The target is an HTH marR-type domain-containing protein from Betaproteobacteria.

Target sequence: MDKTQTPFVSAYLRFLQLTKVVQALPDGQEMDANEQALLESVVLRWYENQPMTVREAISLAALGSPATLHKRITRLREKDMLSTLNLEGDRRAKFLIPTQRTLDFFQHLGQSMQQANTNQPA

Starting nanobody, numbered sequentially along its chain: QLQLVESGGGLVQAGGSMRLSCAASGSISIFGMGWHRQAPGKQRELVAAILLDRIYYDDSVKGRFTISRDNTKNTVYLQMNSLKVEDTAVYYCARALGVNYVPEYWGQGTQVTVSS

Backbone model:
């Protein structure tokens, strides 16, 4: 008595397959999983119109120690995935915002989500 | 230094429509883009703003004005329908960190005059 598949399980697994291909591609640089997790946390706050300061980002204890997170931010900036912007009137606050390169990367992930949702084999 | 250049303003009768454009000399995709207006003797006020798919409108223009953007052309638009005399103002394009942030860059402005 075999019945219907669970299409959302399959869609998510196809998305994971597709994102492995995207992460292996461009320009000779790669993000590791820890860098991507930090990037996603920062960009989500920017999307929510509450951009994260550098001080807040190094305090994300679930993602690592402050020293580790500071180095990770530096690597993401060196890869042109994050930029900083000073708060007007408070020269000590630096906000983290995505770059165009990050938006292009997320565009490819979004395309992968769309492809995975159409039941097309990878 | 980013340059913002507005166009499309002019004279229009009440009830009419007008479309403003703002061309940017650089990328706008990661910023909040907005239209502000300043009527004679009044302070400049935010009319509409956009960041990705998040959009804000002032209550006075909801349902009549539509902000949009084309990131490939680095251009922001304001479609203004059902114009009223009180919409008469200089309209400024602006770029900011986000929708509710003070803009860092401003255009020169374009005059919109709505006659009764």
């Amino acid at each position: 008595m075999d019945k219907t598949q669970t299409p959302f399980v399959s869609a998510y697994l196809r998305f994971l397959q597709l994102t492995k291909v995207v992460q292996a591609l461009p320009d000779g640089q790669e993000m590791d999983a820890n860098e991507q997790a930090l990037l996603e946390s920062v960009v989500l706050r920017w999307y929510e119109n509450q951009p994260m300061t550098v001080r807040e980002a190094i305090s994300l204890a679930a993602l690592g120690s402050p020293a580790t997170l500071h180095k990770r931010i530096t690597r993401l900036r060196e890869k042109d995935m994050l930029s900083t912007l000073n708060l007007e009137g408070d020269r000590r606050a630096k906000f983290l915002i995505p770059t165009q390169r990050t938006l292009d990367f997320f565009q490819h992930l979004g395309q992968s989500m769309q492809q995975a949702n159409t039941n097309q084999p990878a | 230094q980013l340059q913002l250049v507005e166009s499309g303003g002019g004279l229009v009768q009440a009830g009419g429509s007008m479309r403003l454009s703002c061309a940017a000399s650089g990328s706008i995709s990661i910023f909040g883009m907005g239209w502000h207006r300043q009527a004679p003797g009044k302070q400049r006020e935010l009319v509409a703003a956009i960041l990705l798919d998040r959009i804000y409108y002032d209550d006075s223009v909801k349902g009549r004005f539509t902000i949009s953007r084309d990131n490939t052309k680095n251009t922001v638009y304001l479609q203004m329908n059902s114009l009223k005399v009180e919409d008469t103002a200089v309209y400024y394009c602006a770029r900011a960190l986000g929708v509710n942030y003070v803009p860092e860059y401003w255009g020169q402005g374009t005059q919109v005059t709505v006659s009764s």

All structures and binding outcomes described here were computed, and none was measured.

The first round changed G to I at position 98, in the binder's CDR3 loop, and scored below the parent, the starting design. A bulky, branched side chain may have restricted a flexible loop, but neither version could be placed reliably on the target, so no contacts explained the result.

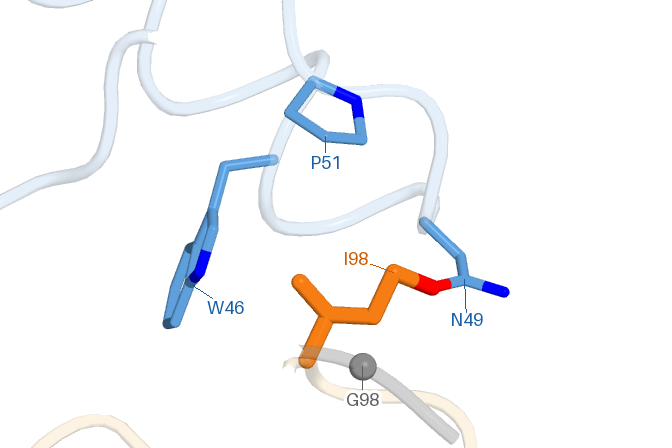
G to I at position 98 is shown with target W46, N49 and P51, with the old side chain in gray, the new one in orange and target residues in blue. Throughout, dashed lines are the polar contacts of just the one model drawn; the description keeps to bonds found in a majority of the models.

Round two paired R to Y at position 54 in CDR2 with L to V at position 97 in CDR3. The pair scored below the parent and was dropped. One mutation removed a positive charge and the other shortened a hydrophobic side chain, but the binding arrangement remained uncertain.

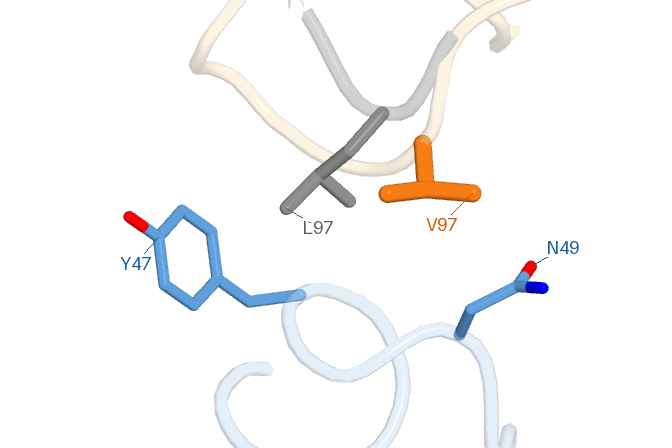
L to V at position 97 is shown with target Y47 and N49, with the old binder laid onto the new pose.

In round three, D to Y at position 53 in CDR2 and V to R at position 102 in CDR3 together scored below the parent. Both added bulk and made the net charge more positive. With no dependable pose, the cause stayed unknown.

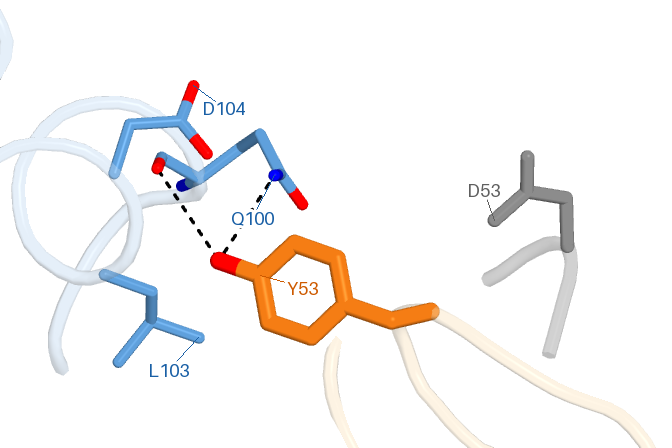
D to Y at position 53 appears with target Q100, L103 and D104, with the old binder overlaid on the new pose.

Round four tried Y to E at position 101 in CDR3, which scored below the parent. Trading the aromatic ring for a negative charge left the binder without a settled position on the target.

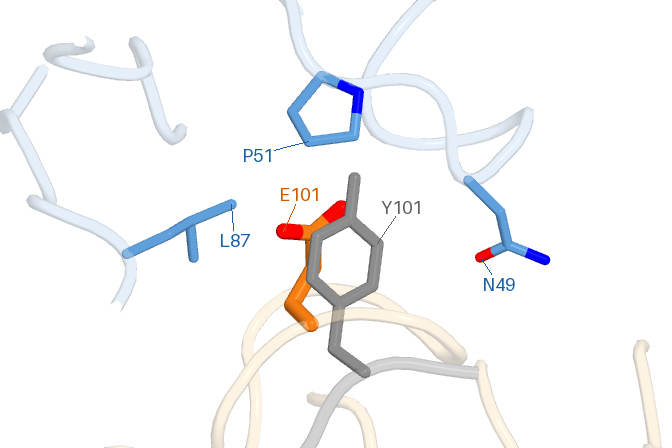
Y to E at position 101 is drawn with target N49, P51 and L87.

Round five combined R to Y at position 54 with N to R at position 100 in CDR3. It scored below the parent, so the starting design was kept. In effect, a positive charge moved from one loop to another, and the complex was still too uncertain to interpret.

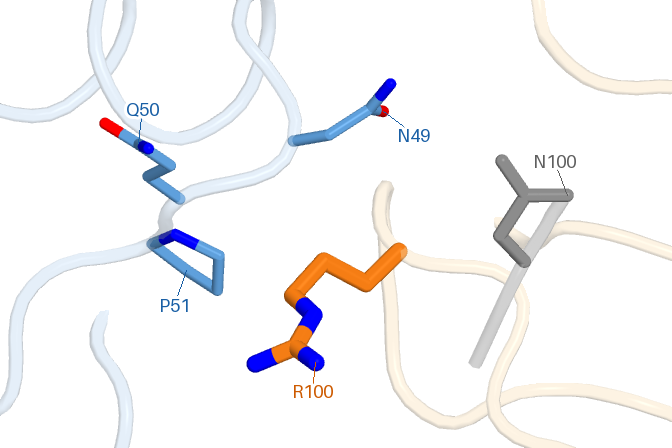
N to R at position 100 is shown with target N49, Q50 and P51, with the old binder laid onto the new pose.

With I to V at position 30 in CDR1 and Y to A at position 101, round six scored far above the parent and replaced it. The model now gave a well-defined complex. Binder V30 hydrogen-bonded through its backbone to target W46 and nestled against target P98, T99 and L103, while binder A101 made no consistent contact. Both side chains had shrunk, which may have let the loops approach the surface, but neither mutation could be credited alone.

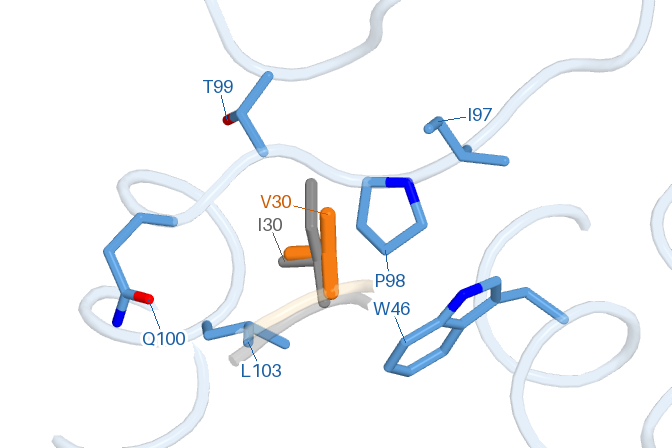
I to V at position 30 appears with target W46, I97, P98, T99, Q100 and L103.

Round seven made V to I at position 30 and L to T at position 51 in CDR2, and scored far below the parent. Binder V30 and L51 had both engaged target W46, a helix residue with a broad aromatic face, whereas the variant had no reliable pose. Extra bulk at 30, a smaller and more polar side chain at 51, or both could have disturbed that fit.

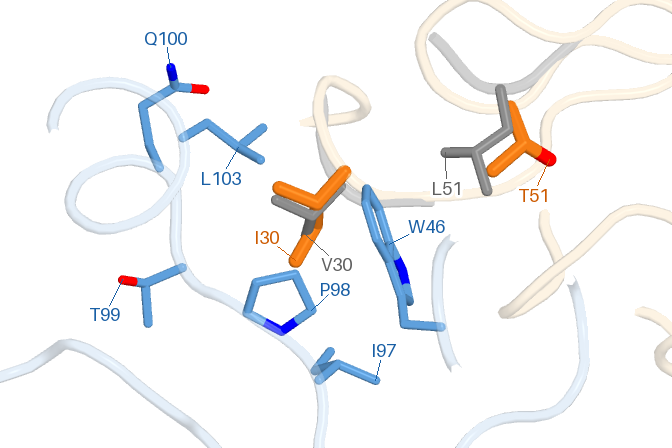
V to I at position 30 and L to T at position 51 are laid onto the earlier design's pose, with target W46, P98, T99 and L103.

A lone mutation in round eight, D to F at position 53, scored far below the parent. Binder D53 had hydrogen-bonded to target Y47, and with phenylalanine the complex was no longer well defined. That side chain cannot replace the bond, suggesting that a small polar partner suited the tyrosine better than another ring.

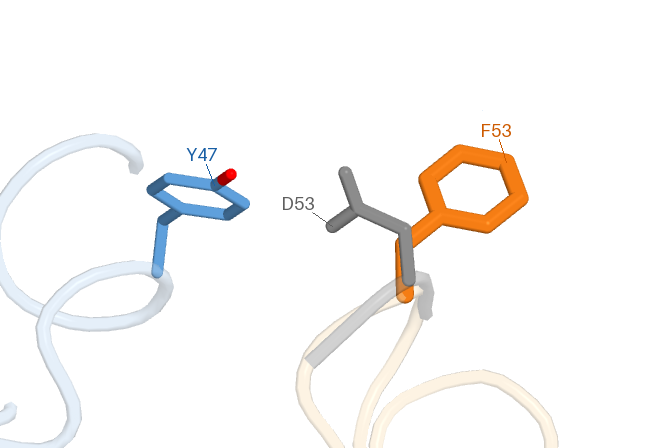
D to F at position 53 is shown with target Y47.

Round nine introduced L to H at position 52 in CDR2 and N to H at position 100. The variant scored above the parent, and both were carried forward. Like the leucine, binder H52 lay against target W46 and Y47, but it added a hydrogen bond to the Y47 backbone, as a ring with polar nitrogens can. Binder N100 had only grazed target N49, and H100 had no persistent contact. Elsewhere, binder V30 gained packing with target W46, binder L51 and R54 met target N49, and R54 lost its packing and hydrogen bond with target Y47.

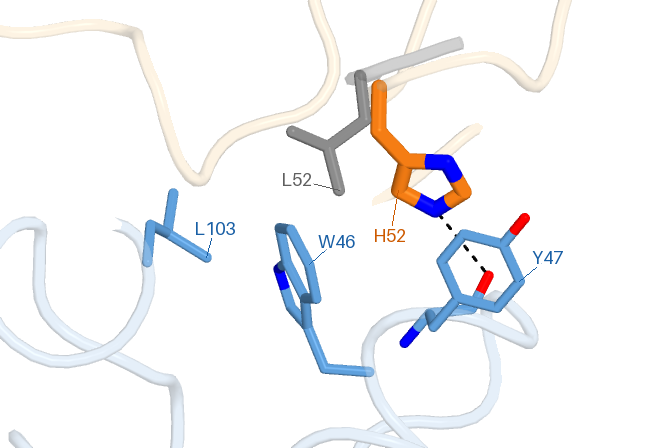
L to H at position 52 is drawn with target W46, Y47 and L103.

In round ten, D to V at position 53 with L to W at position 97 scored far below the parent. Binder D53 had bonded to and rested against target Y47, while binder L97 had occupied a hydrophobic patch of target P51, L87 and F95. No trustworthy pose remained. Valine lacks a polar side chain and tryptophan may have been too large for the patch, so either could have been responsible.

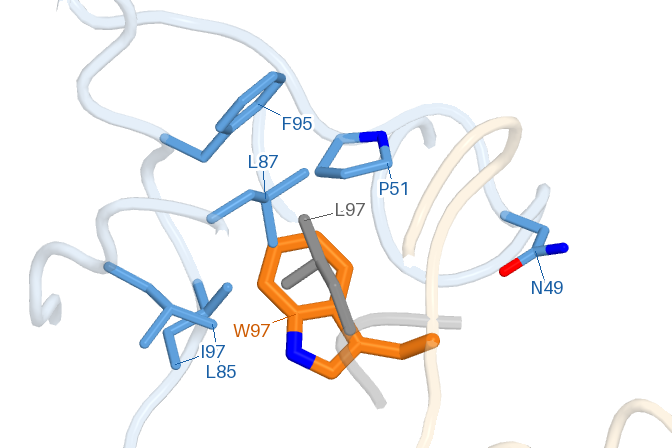
L to W at position 97 appears with target N49, P51, L85, L87, F95 and I97.

Round eleven tested V to M at position 30 and L to Y at position 51, and scored below the parent. The binder adopted a different pose. Its M30 kept the backbone hydrogen bond to target W46 but now lay against target P51, L85, L87, F95 and I97. Binder L51 had touched target W46 and N49, whereas Y51 took the valine's former place against target W46, P98, T99 and L103, bonding to the P98 backbone. The larger side chains apparently found their contacts at the price of a less favorable overall arrangement.

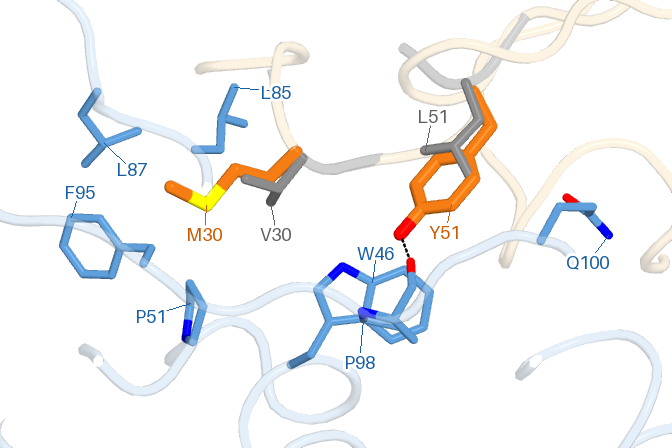
V to M at position 30 and L to Y at position 51 are shown with target W46, P51, L85, L87, F95 and P98, with the old binder laid onto the new pose.

Made alone in round twelve, V to I at position 30 scored below the parent. Binder I30 retained the backbone bond to target W46 and the packing with target W46 and L103, but exchanged target P98 and T99 for I97. A penalty for one extra carbon suggested a snug site. The milder outcome also hinted that threonine had contributed in round seven, although the parents differed.

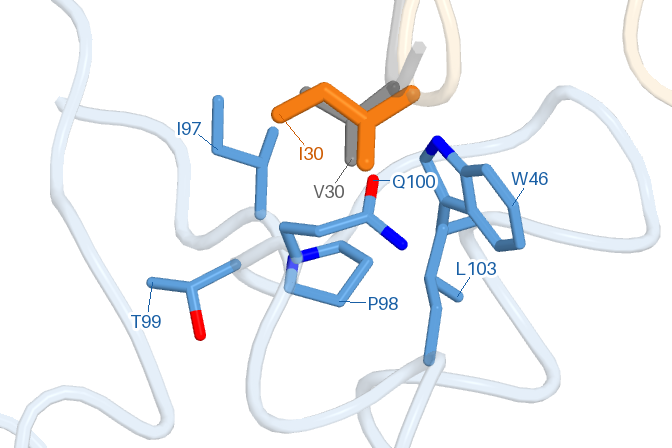
V to I at position 30 is drawn with target W46, I97, P98, T99, Q100 and L103.

Round thirteen, H to L at position 52, scored below the parent, so histidine stayed. Leucine still covered target W46 and Y47, but its side chain could not bond to the Y47 backbone. Binder R54 regained its bond and packing there, and binder V99 met target N49, while the packing that binder V30, L51 and R54 had gained in round nine disappeared. In this parent, histidine seemed to help through its own bond, its neighbors' placement, or both.

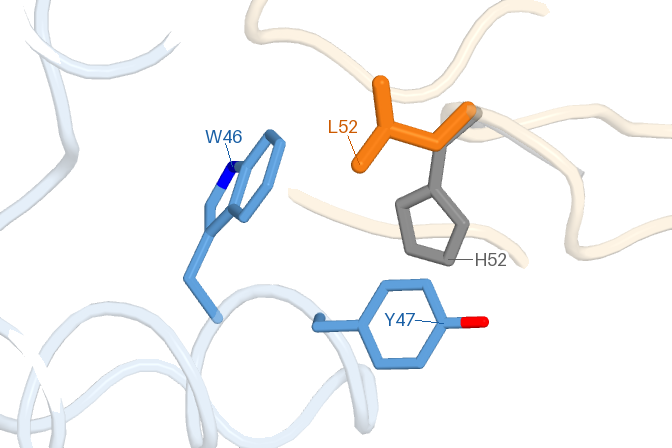
H to L at position 52 appears with target W46 and Y47.

Changing L to E at position 97 in round fourteen gave a design that scored far below the parent. Leucine had sat among target P51, L87 and F95, and the glutamate variant could not be placed with confidence. Burying a charge against nonpolar residues costs it its contact with water, which probably explained the drop.

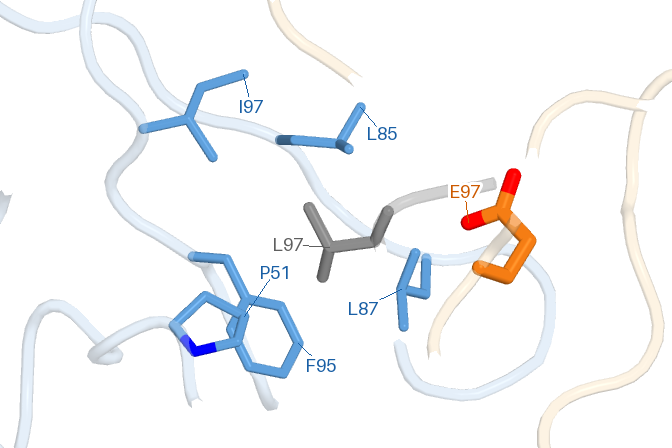
L to E at position 97 is laid onto the earlier design's pose, with target P51, L85, L87, F95 and I97.

Round fifteen brought two CDR3 mutations, L to I at position 97 and P to I at position 103. This design scored above the parent and took its place. Binder I97 kept target P51 and F95 and traded L87 for L85, while binder I103 brushed target L87, where proline had made no lasting contact. Binder F31 also reached target L85, and binder R54 recovered its packing and hydrogen bond with target Y47. Meanwhile, binder V30 lost packing with target W46 and P98, and binder L51 left target N49. A better fit on the hydrophobic strand residues was plausible, though the two mutations were not separated.

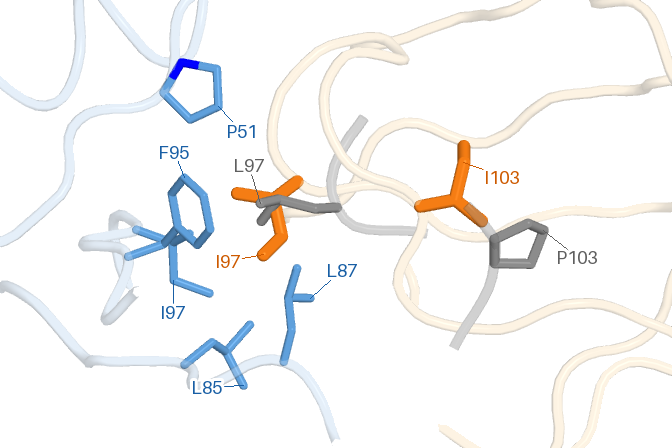
L to I at position 97 and P to I at position 103 are shown with target P51, L85, L87, F95 and I97.

Round sixteen applied H to L at position 52 to this parent, scored above it and was kept. By now binder H52 touched only target W46, without its bond to the Y47 backbone, whereas leucine reached both aromatic residues. This may explain the reversal from round thirteen: histidine was preferred while it made a hydrogen bond, and leucine once the position offered only packing.

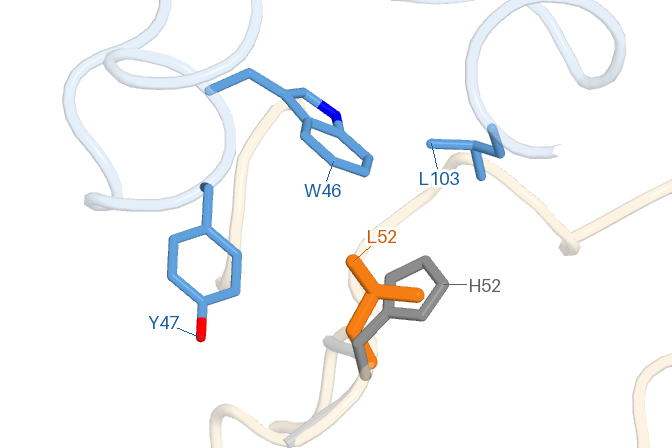
H to L at position 52 is drawn with target W46, Y47 and L103.

In round seventeen, H to L at position 100 and E to Y at position 104, both in CDR3, scored below the parent. Binder H100 had by then settled against target N49, making a backbone hydrogen bond and a second bond, and leucine kept only the backbone one. Binder Y104 rested on target L85, where glutamate had skimmed L85 and L87, and binder D53 lost its packing with target Y47. The new aromatic contact may have been too little to offset these losses.

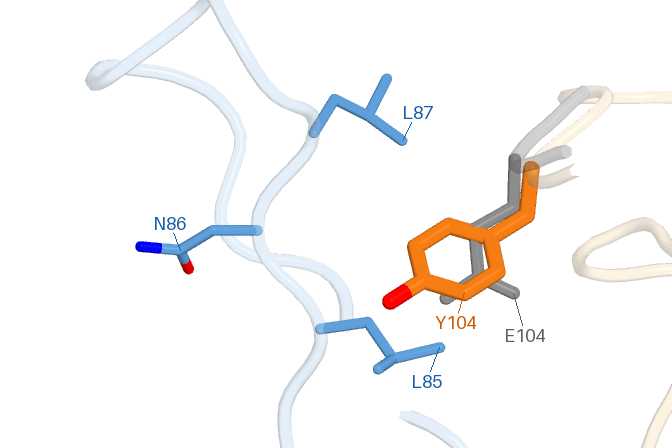
E to Y at position 104 appears with target L85, N86 and L87.

Round eighteen joined S to V at position 29 in CDR1 with L to D at position 52, and scored far below the parent. Binder S29 had hydrogen-bonded to target Q100, and binder L52 had covered target W46 and Y47. The variant had no clear binding arrangement. Valine removed a hydroxyl and aspartate brought a charge to an aromatic surface, and either might have disrupted the interface.

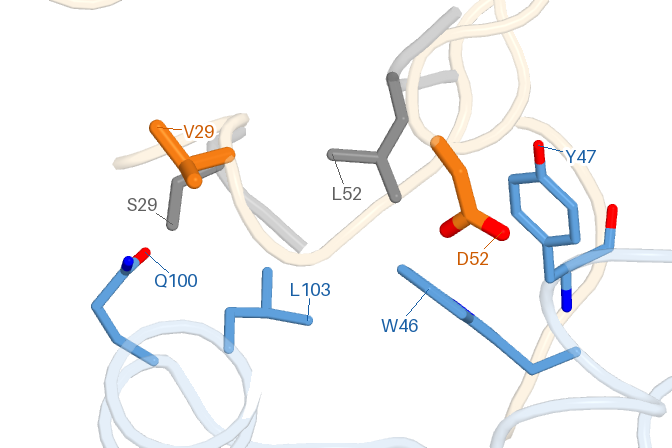
L to D at position 52 and S to V at position 29 are laid onto the earlier design's pose, with target W46, Y47, Q100 and L103.

The best design overall came from round sixteen and scored far above the start in predicted binding. It carried I to V at position 30, L to I at 97, N to H at 100, Y to A at 101 and P to I at 103.

Final sequence: QLQLVESGGGLVQAGGSMRLSCAASGSISVFGMGWHRQAPGKQRELVAAILLDRIYYDDSVKGRFTISRDNTKNTVYLQMNSLKVEDTAVYYCARAIGVHAVIEYWGQGTQVTVSS

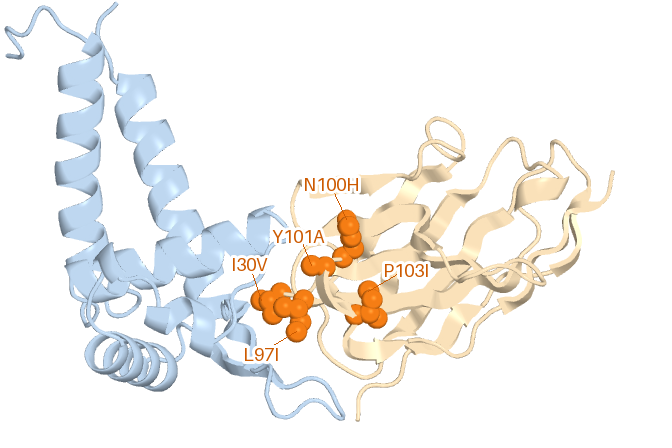
The whole final complex is shown with the target in pale blue, the binder in pale orange and side chains that differ from the start as orange spheres.

The predictions favored a binder that held three parts of this target. At the helical surface, CDR1 offered a small polar S29 to target Q100 and a compact hydrophobic V30 to target T99 and L103, with a backbone bond to target W46. In CDR2, nonpolar L51 and L52 covered target W46, while binder L52, D53 and R54 surrounded target Y47, the latter two supplying hydrogen bonds. On the hydrophobic patch, binder I97 met target P51, L85 and F95, binder F31 met target L85 and I97, and binder V102 met target L87 and F95. At the target's N49 loop, binder V99, H100 and the small A101 all formed backbone hydrogen bonds, with histidine adding another bond.

The same predictions argued against enlarging binder position 30, putting a negative charge at 97 or replacing D53 with a hydrophobic residue. Tryptophan at 97, aspartate at 52, valine at 29 and replacements for L51 also looked unfavorable, but were tried only in pairs. Position 52 accepted histidine or leucine, and the preferred one depended on the rest of the interface.